# Nanobody variants against a Methylobacterium DUF1508 domain-containing protein

The target is a DUF1508 domain-containing protein from Methylobacterium: MSDIQTDTYPFSLDVEPVGESGSLFQWSIRKNGKLHQRSDRKHPTEAKARAHGEAEIERLIRDRGR

The starting nanobody, numbered sequentially along its chain: QVQLQESGGGLVQAGGSLRLSCAASGSTSSILFMDWDRQAPGKQRELVATIFKSGSTDYADSVKGRFTISRDNAKNTVYLQMNSLKPEDTAVYYCNAGLLLSNGNIKTYWGQGTQVTVSS

This is the structural model for those sequences.
Amino acid sequence: MSDIQTDTYPFSLDVEPVGESGSLFQWSIRKNGKLHQRSDRKHPTEAKARAHGEAEIERLIRDRGR
Amino acid sequence: QVQLQESGGGLVQAGGSLRLSCAASGSTSSILFMDWDRQAPGKQRELVATIFKSGSTDYADSVKGRFTISRDNAKNTVYLQMNSLKPEDTAVYYCNAGLLLSNGNIKTYWGQGTQVTVSS
């Protein structure tokens, strides 16, 4: 018999406005609370930054070697 | 939060086929990926197949060419088609989903599992 299990995965994704006007967006991925990776480029919208960050999380999950 | 319900397990002869289903309900738009894992008695749980939000898929070497993971977005359901089954595929099969939460964290939710038994 198994319980329903809930795990916290080690990655998190944040998207923040950046630049002098705050009109561009940057994603950051943290692993266990520490900065792991940040987008190389700034993105024109929050949605585009988030989509790019989600794709990078997918790549990191594929590499986890489960 | 999501709830996951597996179905489709059972007893099948070697060489046969089964299709497992995992119906998701709740905050399904936050799902980044869904996995099938399996665990045989006395063995460690192993990843069998993954389908990502992008539609990309990945498989364990032991099942490549025999198992296919797919998704029906209208039903929020993921399937595992299992062909050419072997006694070694006997296990409890678990569905799980990884969600990107609003606080940025990723959390995994698991179903209760469904038994697959392959007889020789």
């Amino acid at each position: 018999m198994s319980d329903i299990q809930t795990d916290t995965y080690p990655f998190s994704l944040d998207v923040e406005p950046v630049g002098e006007s705050g009109s561009l967006f940057q994603w950051s991925i943290r692993k266990n609370g520490k900065l792991h990776q940040r987008s190389d480029r700034k993105h024109p919208t929050e949605a585009k930054a988030r989509a790019h960050g989600e794709a990078e999380i997918e790549r990191l999950i594929r590499d986890r070697g489960r | 939060q999501v709830q996951l319900q597996e179905s489709g397990g059972g007893l099948v002869q070697a060489g046969g086929s089964l299709r497992l289903s995992c119906a998701a309900s709740g905050s399904t738009s936050s799902i980044l990926f869904m996995d099938w894992d399996r665990q045989a008695p006395g063995k460690q749980r192993e990843l069998v197949a993954t389908i990502f939000k992008s539609g990309s898929t990945d498989y364990a070497d032991s099942v490549k060419g025999r198992f296919t993971i797919s998704r029906d977005n209208a039903k929020n359901t993921v399937y595992l088609q299992m062909n050419s089954l072997k006694p070694e595929d006997t296990a409890v099969y678990y569905c799980n989903a990884g969600l990107l939460l609003s606080n940025g964290n990723i959390k995994t939710y698991w179903g209760q599992g469904t038994q697959v038994t392959v007889s020789s």

All structures and binding effects here are computed estimates, not measurements.

## Variant 1

Ser56 to Asp with Gly104 to Ser is predicted to bind worse than the parent sequence, here the starting nanobody. In the parent, CDR2's Ser56 hydrogen-bonds to target Arg62, and CDR3's Gly104 pairs backbones with target Leu13. The variant has no reliable placement, and either mutation could be responsible.

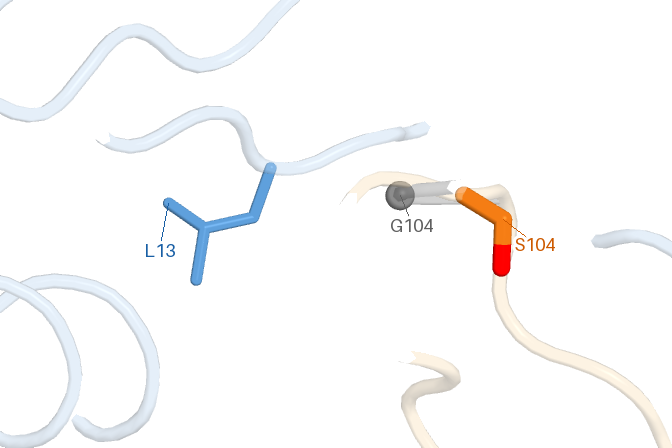
Gly104 to Ser near target Leu13, with the old residue gray, the new orange and the target blue. In every panel, a dashed line is a polar contact in that particular model; a bond that most other predictions lack is treated as absent in the text.

## Variant 2

Predicted affinity after Asn105 to Gln and Ile106 to Tyr stands below the parent's. Asn105 only grazes the target, whereas Ile106 pairs backbones with target Tyr9 and Phe11 and packs against both and Ile57. Tyrosine may crowd this hydrophobic patch, but no dependable complex emerges to show it.

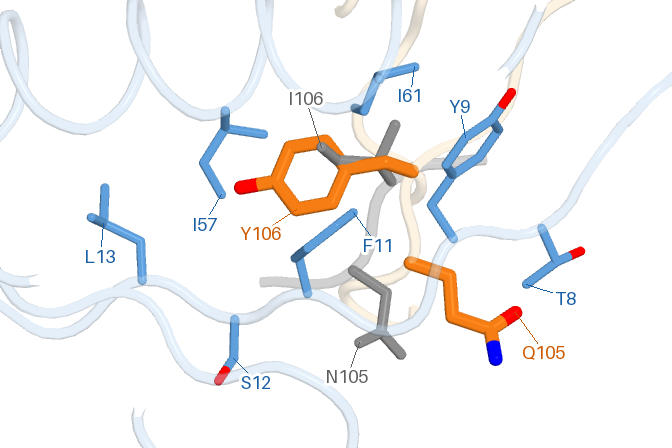
Asn105 to Gln and Ile106 to Tyr near target Tyr9, Phe11, Ser12 and Ile57.

## Variant 3

Leu32 to Ala with Lys107 to Leu is judged worse in modelled binding. CDR1's Leu32 rests on target Glu54, and CDR3's Lys107 on target Thr6. Alanine offers less packing surface and leucine removes a charge, though the uncertain docking cannot separate these effects.

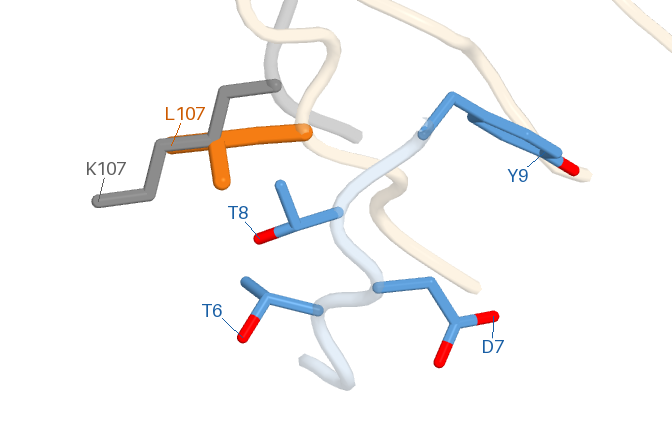
Lys107 to Leu near target Thr6 and Asp7.

## Variant 4

Following Lys107 to Arg, the target is expected to be bound about as well as before. Arginine, also long and positive, keeps the packing on target Thr6. Binder Tyr109 picks up target Ile4 without evident benefit, and the parent stays.

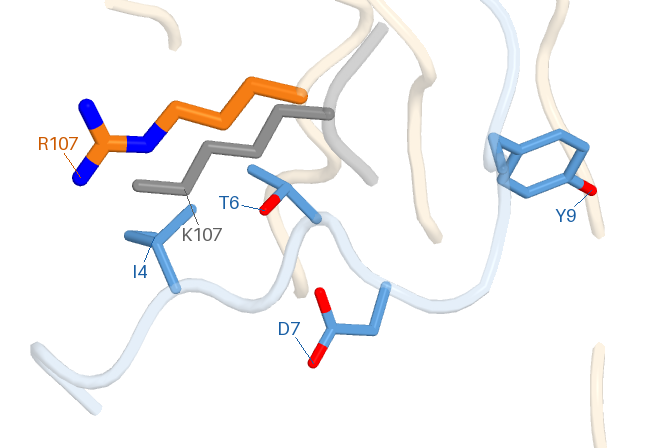
Lys107 to Arg near target Ile4 and Thr6.

## Variant 5

Phe52 to Ile with Leu100 to Val appears to impair predicted binding. CDR2's Phe52 lies across the target's helical Glu58, Ile61 and Arg62, while CDR3's Leu100 touches target Leu13 and Glu54. Both replacements are smaller and beta-branched, so may fall short; their position on the target is unresolved.

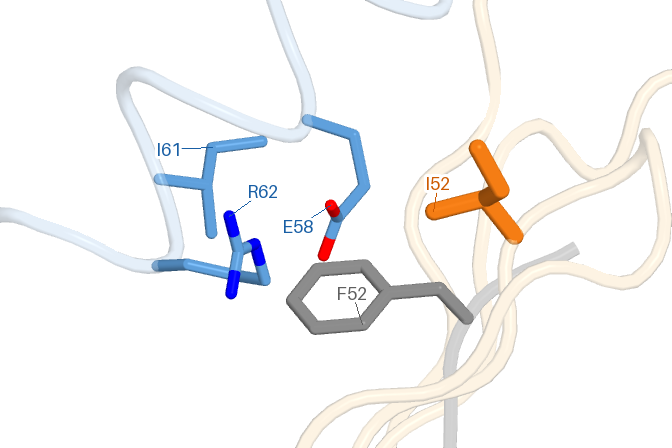
Phe52 to Ile near target Glu58, Ile61 and Arg62.

## Variant 6

Modelled engagement wanes with Phe52 to Ile alone. This mutation is enough to leave the docking uncertain, suggesting that hydrophobicity is insufficient here: the target helix seems to need a broad ring against Ile61 and the aliphatic stems of Glu58 and Arg62.

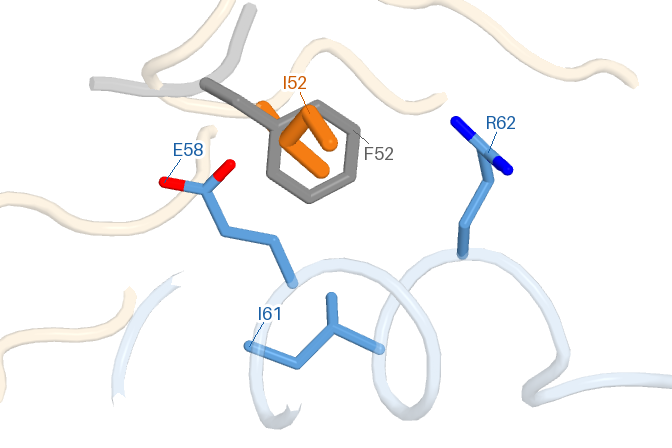
Phe52 to Ile on its own, beside target Glu58, Ile61 and Arg62.

## Variant 7

For Phe52 to Trp with Ser56 to His, the prediction is a gain in binding, and this becomes the parent. Tryptophan covers the same helical residues with a larger ring. Histidine keeps serine's hydrogen bond to target Arg62, packs against it, and also bonds to target Glu58.

Nearby, binder Phe33 trades target Ile61 for Arg66, binder Thr50 hydrogen-bonds to that arginine, and binder Asp58 forms a salt bridge with target Arg62. The whole patch seems better fitted, though neither mutation can be credited alone.

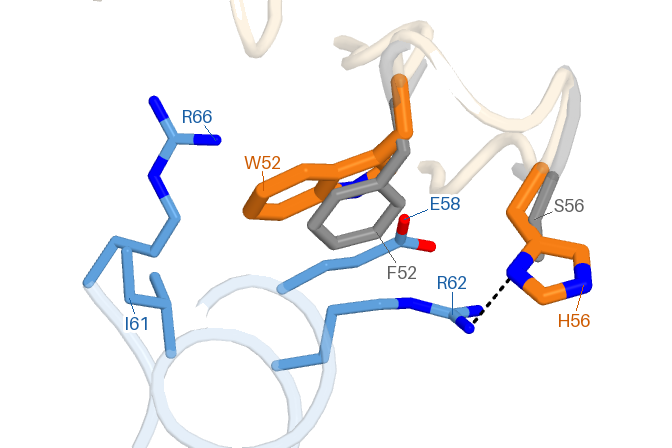
Phe52 to Trp and Ser56 to His near target Glu58, Ile61, Arg62 and Arg66.

## Variant 8

Predicted affinity after Leu32 to His falls far below the parent's. Leucine packs on target Glu54; with histidine, no credible arrangement is found. A rigid, polar ring is presumably a poor substitute for an aliphatic contact, even beside an acid.

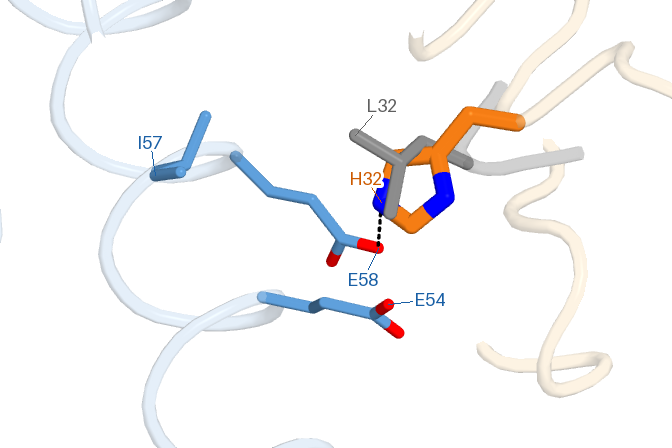
Leu32 to His near target Glu54, Ile57 and Glu58.

## Variant 9

Thr50 to Val with Asp58 to Met is judged far worse in computed binding. These CDR2 mutations remove the hydroxyl that bonds to target Arg66 and the carboxylate that pairs with target Arg62. The complex is poorly defined, plausibly because both arginines lose polar partners.

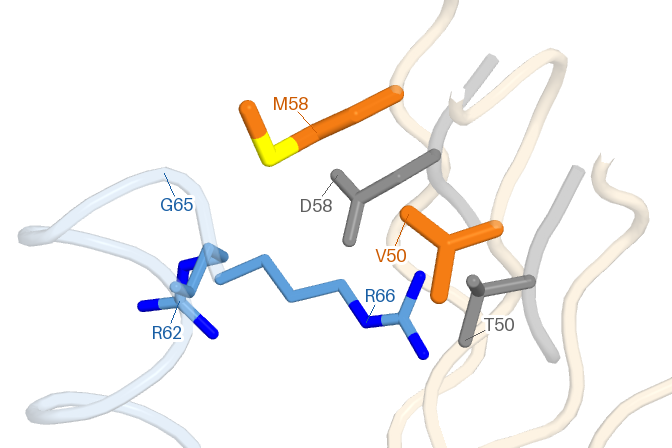
Thr50 to Val and Asp58 to Met near target Arg62 and Arg66.

## Variant 10

Following Gly98 to Asn, the target is expected to be bound better, so the mutation is carried forward. This CDR3 glycine has no persistent target contact, and asparagine only brushes target Tyr9. Binder Phe33 regains target Ile61, while binder Ile106 loses target Ile57 and binder Thr108 loses its backbone bond to target Asp7. These contacts do not explain the gain; restricting the loop's flexibility is one possibility.

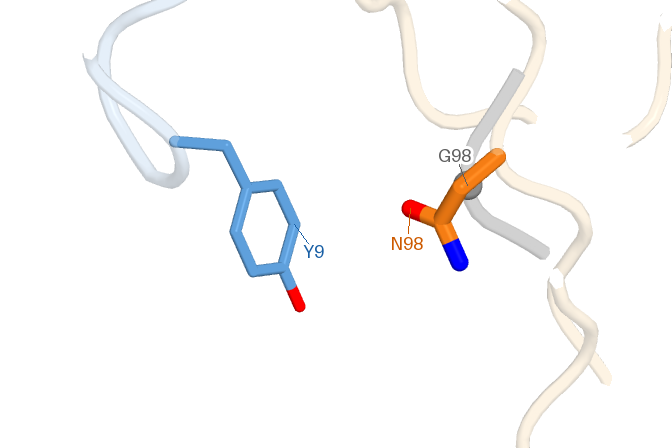
Gly98 to Asn near target Tyr9.

## Variant 11

Trp52 to Tyr with Thr108 to Ile appears to impair predicted binding severely. Thr108 only skims the target, whereas isoleucine packs on target Asp7 and Tyr9 and restores the backbone bond to Asp7. However, Tyr52 no longer touches target Ile61, and binder His56 and Asp58 lose their polar bonds to target Arg62. Losses at the helix may outweigh the new CDR3 contacts, although neither mutation is isolated.

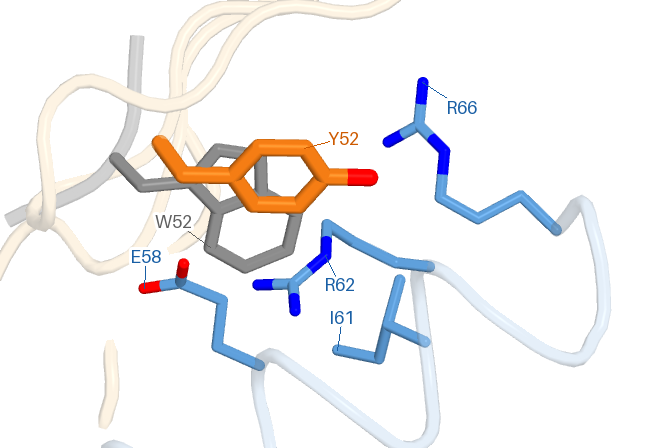
Trp52 to Tyr near target Glu58, Ile61, Arg62 and Arg66.

## Variant 12

Modelled engagement drops sharply with Phe33 to Val and Ser54 to His. CDR1's Phe33 spans target Tyr9, Ile61 and Arg66, and CDR2's Ser54 hydrogen-bonds to target Glu58. Valine may be too short and histidine too bulky, but there is no trustworthy geometry to check.

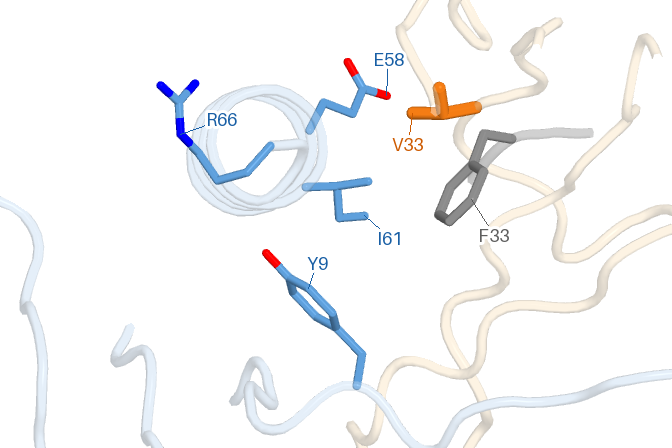
Phe33 to Val near target Tyr9, Ile61 and Arg66.

## Variant 13

For Asp35 to Trp with Leu101 to Ser, the prediction is a large loss of binding. CDR1's Asp35 forms a salt bridge with target Arg66, while tryptophan makes no lasting contact; nor does either residue at binder position 101. Binder Thr50 and Asp58 also lose their bonds to the target's arginines, and new contacts from binder Ser54 and Asn98 do not compensate. Disrupted charge pairing is the likeliest cause, though Ser101 could alter CDR3 indirectly.

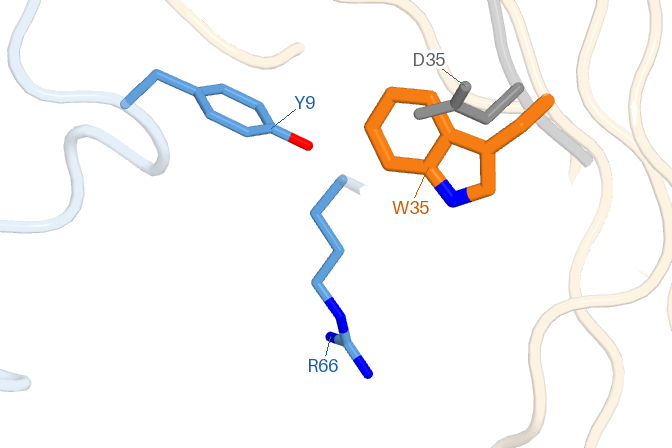
Asp35 to Trp near target Tyr9 and Arg66.

## Variant 14

Predicted affinity after Leu32 to Phe and Leu100 to Gln stands far below the parent's. Both leucines pack on target Glu54, and Leu100 also meets target Leu13. Added bulk at one and polarity at the other may spoil this shared patch, but the binding mode is indeterminate.

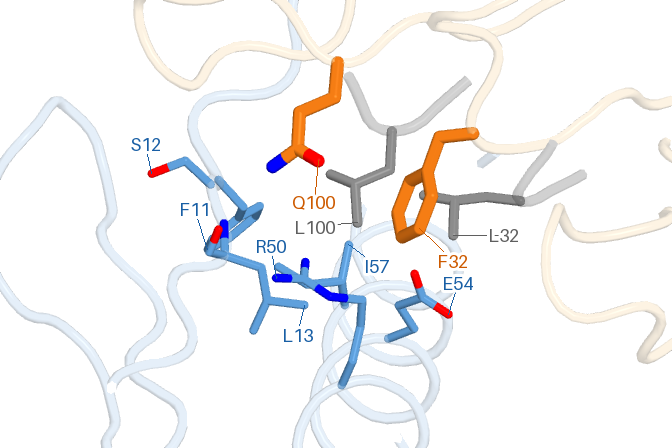
Leu32 to Phe and Leu100 to Gln near target Leu13, Glu54 and Ile57.

## Variant 15

Lys107 to Thr is judged roughly equivalent in modelled binding, leaving the parent unchanged. Lysine now packs on target Gln5, while threonine only lightly touches it and Ile4. Neither length nor charge seems essential here.

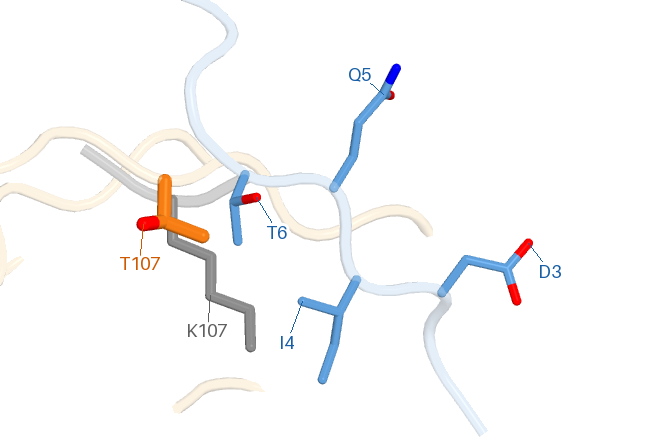
Lys107 to Thr near target Ile4 and Gln5.

## Variant 16

Following Asn105 to Arg and Lys107 to Thr, the target is expected to be bound better, and both mutations enter the parent. Asn105 merely grazes target Ser12, whereas arginine forms a salt bridge with target Asp7. Thr107 packs on target Thr6 in place of lysine's Gln5 contact. Binder Ile106 and Thr108 gain backbone bonds to target Asp7 and Gln5 respectively, and Thr108 packs on target Thr8.

Since Thr107 alone made little difference, Arg105 probably drives the gain, perhaps by anchoring the target's N-terminal segment along CDR3.

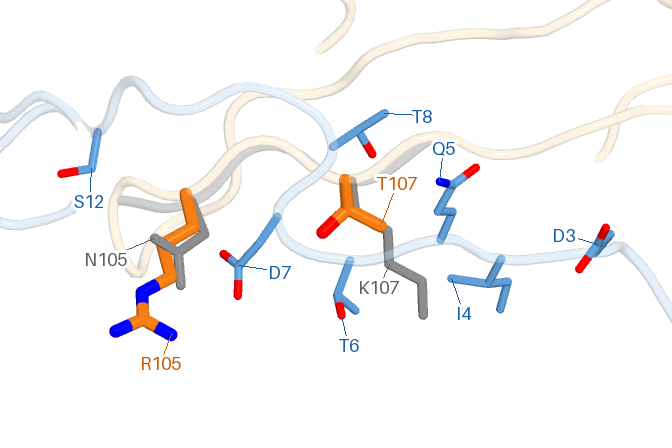
Asn105 to Arg and Lys107 to Thr near target Gln5, Thr6, Asp7 and Ser12.

## Variant 17

Ile106 to Leu appears to have little effect on predicted binding and is not retained. Both isomers pack on target Tyr9, but the backbone pairing moves from target Asp7 and Thr8 to Phe11. Binder Thr107 and Thr108 lose contacts, while Leu100, Thr108 and Tyr109 make new ones. The target's N-terminal segment seems to allow alternative, comparable pairings.

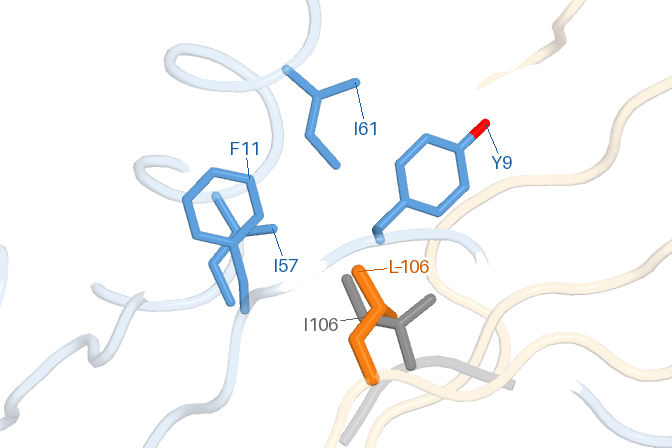
Ile106 to Leu near target Tyr9, Phe11 and Ile57.

## What the predictions favor

The best design is variant 16, carrying Phe52 to Trp, Ser56 to His, Gly98 to Asn, Asn105 to Arg and Lys107 to Thr. It is predicted to bind far better than the starting nanobody, with a confidently modelled interface.

Its sequence: QVQLQESGGGLVQAGGSLRLSCAASGSTSSILFMDWDRQAPGKQRELVATIWKSGHTDYADSVKGRFTISRDNAKNTVYLQMNSLKPEDTAVYYCNANLLLSNGRITTYWGQGTQVTVSS

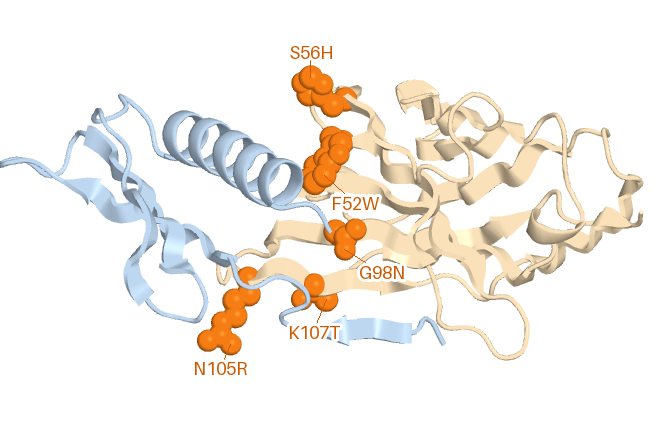
The final complex, with the target pale blue, the binder pale orange and mutated side chains as orange spheres.

Against the target helix, the predictions favor a broad aromatic at binder position 52, best seen as tryptophan alongside His56. Binder Phe33 shares target Ile61, Leu32 and Leu100 pack on target Glu54, and Leu100 also covers target Leu13.

The target's charges call for polar partners on the binder: Asp35 and Thr50 for Arg66, Asp58 for Arg62, Lys53 for Glu54, Ser54 for Glu58, and Arg105 for Asp7.

Along the target's N-terminal segment, the models favor backbone pairing with CDR3 and framework Trp110, an aliphatic residue at binder position 106 against target Tyr9, and asparagine over glycine at binder position 98. Binder position 107 tolerates lysine, arginine or threonine.

The clearest things to avoid in the binder are isoleucine at 52 and histidine at 32. On the less certain evidence of paired mutations, the predictions also disfavor shrinking Phe33, replacing Leu100, or putting hydrophobic side chains in place of the polar partners of the target's arginines.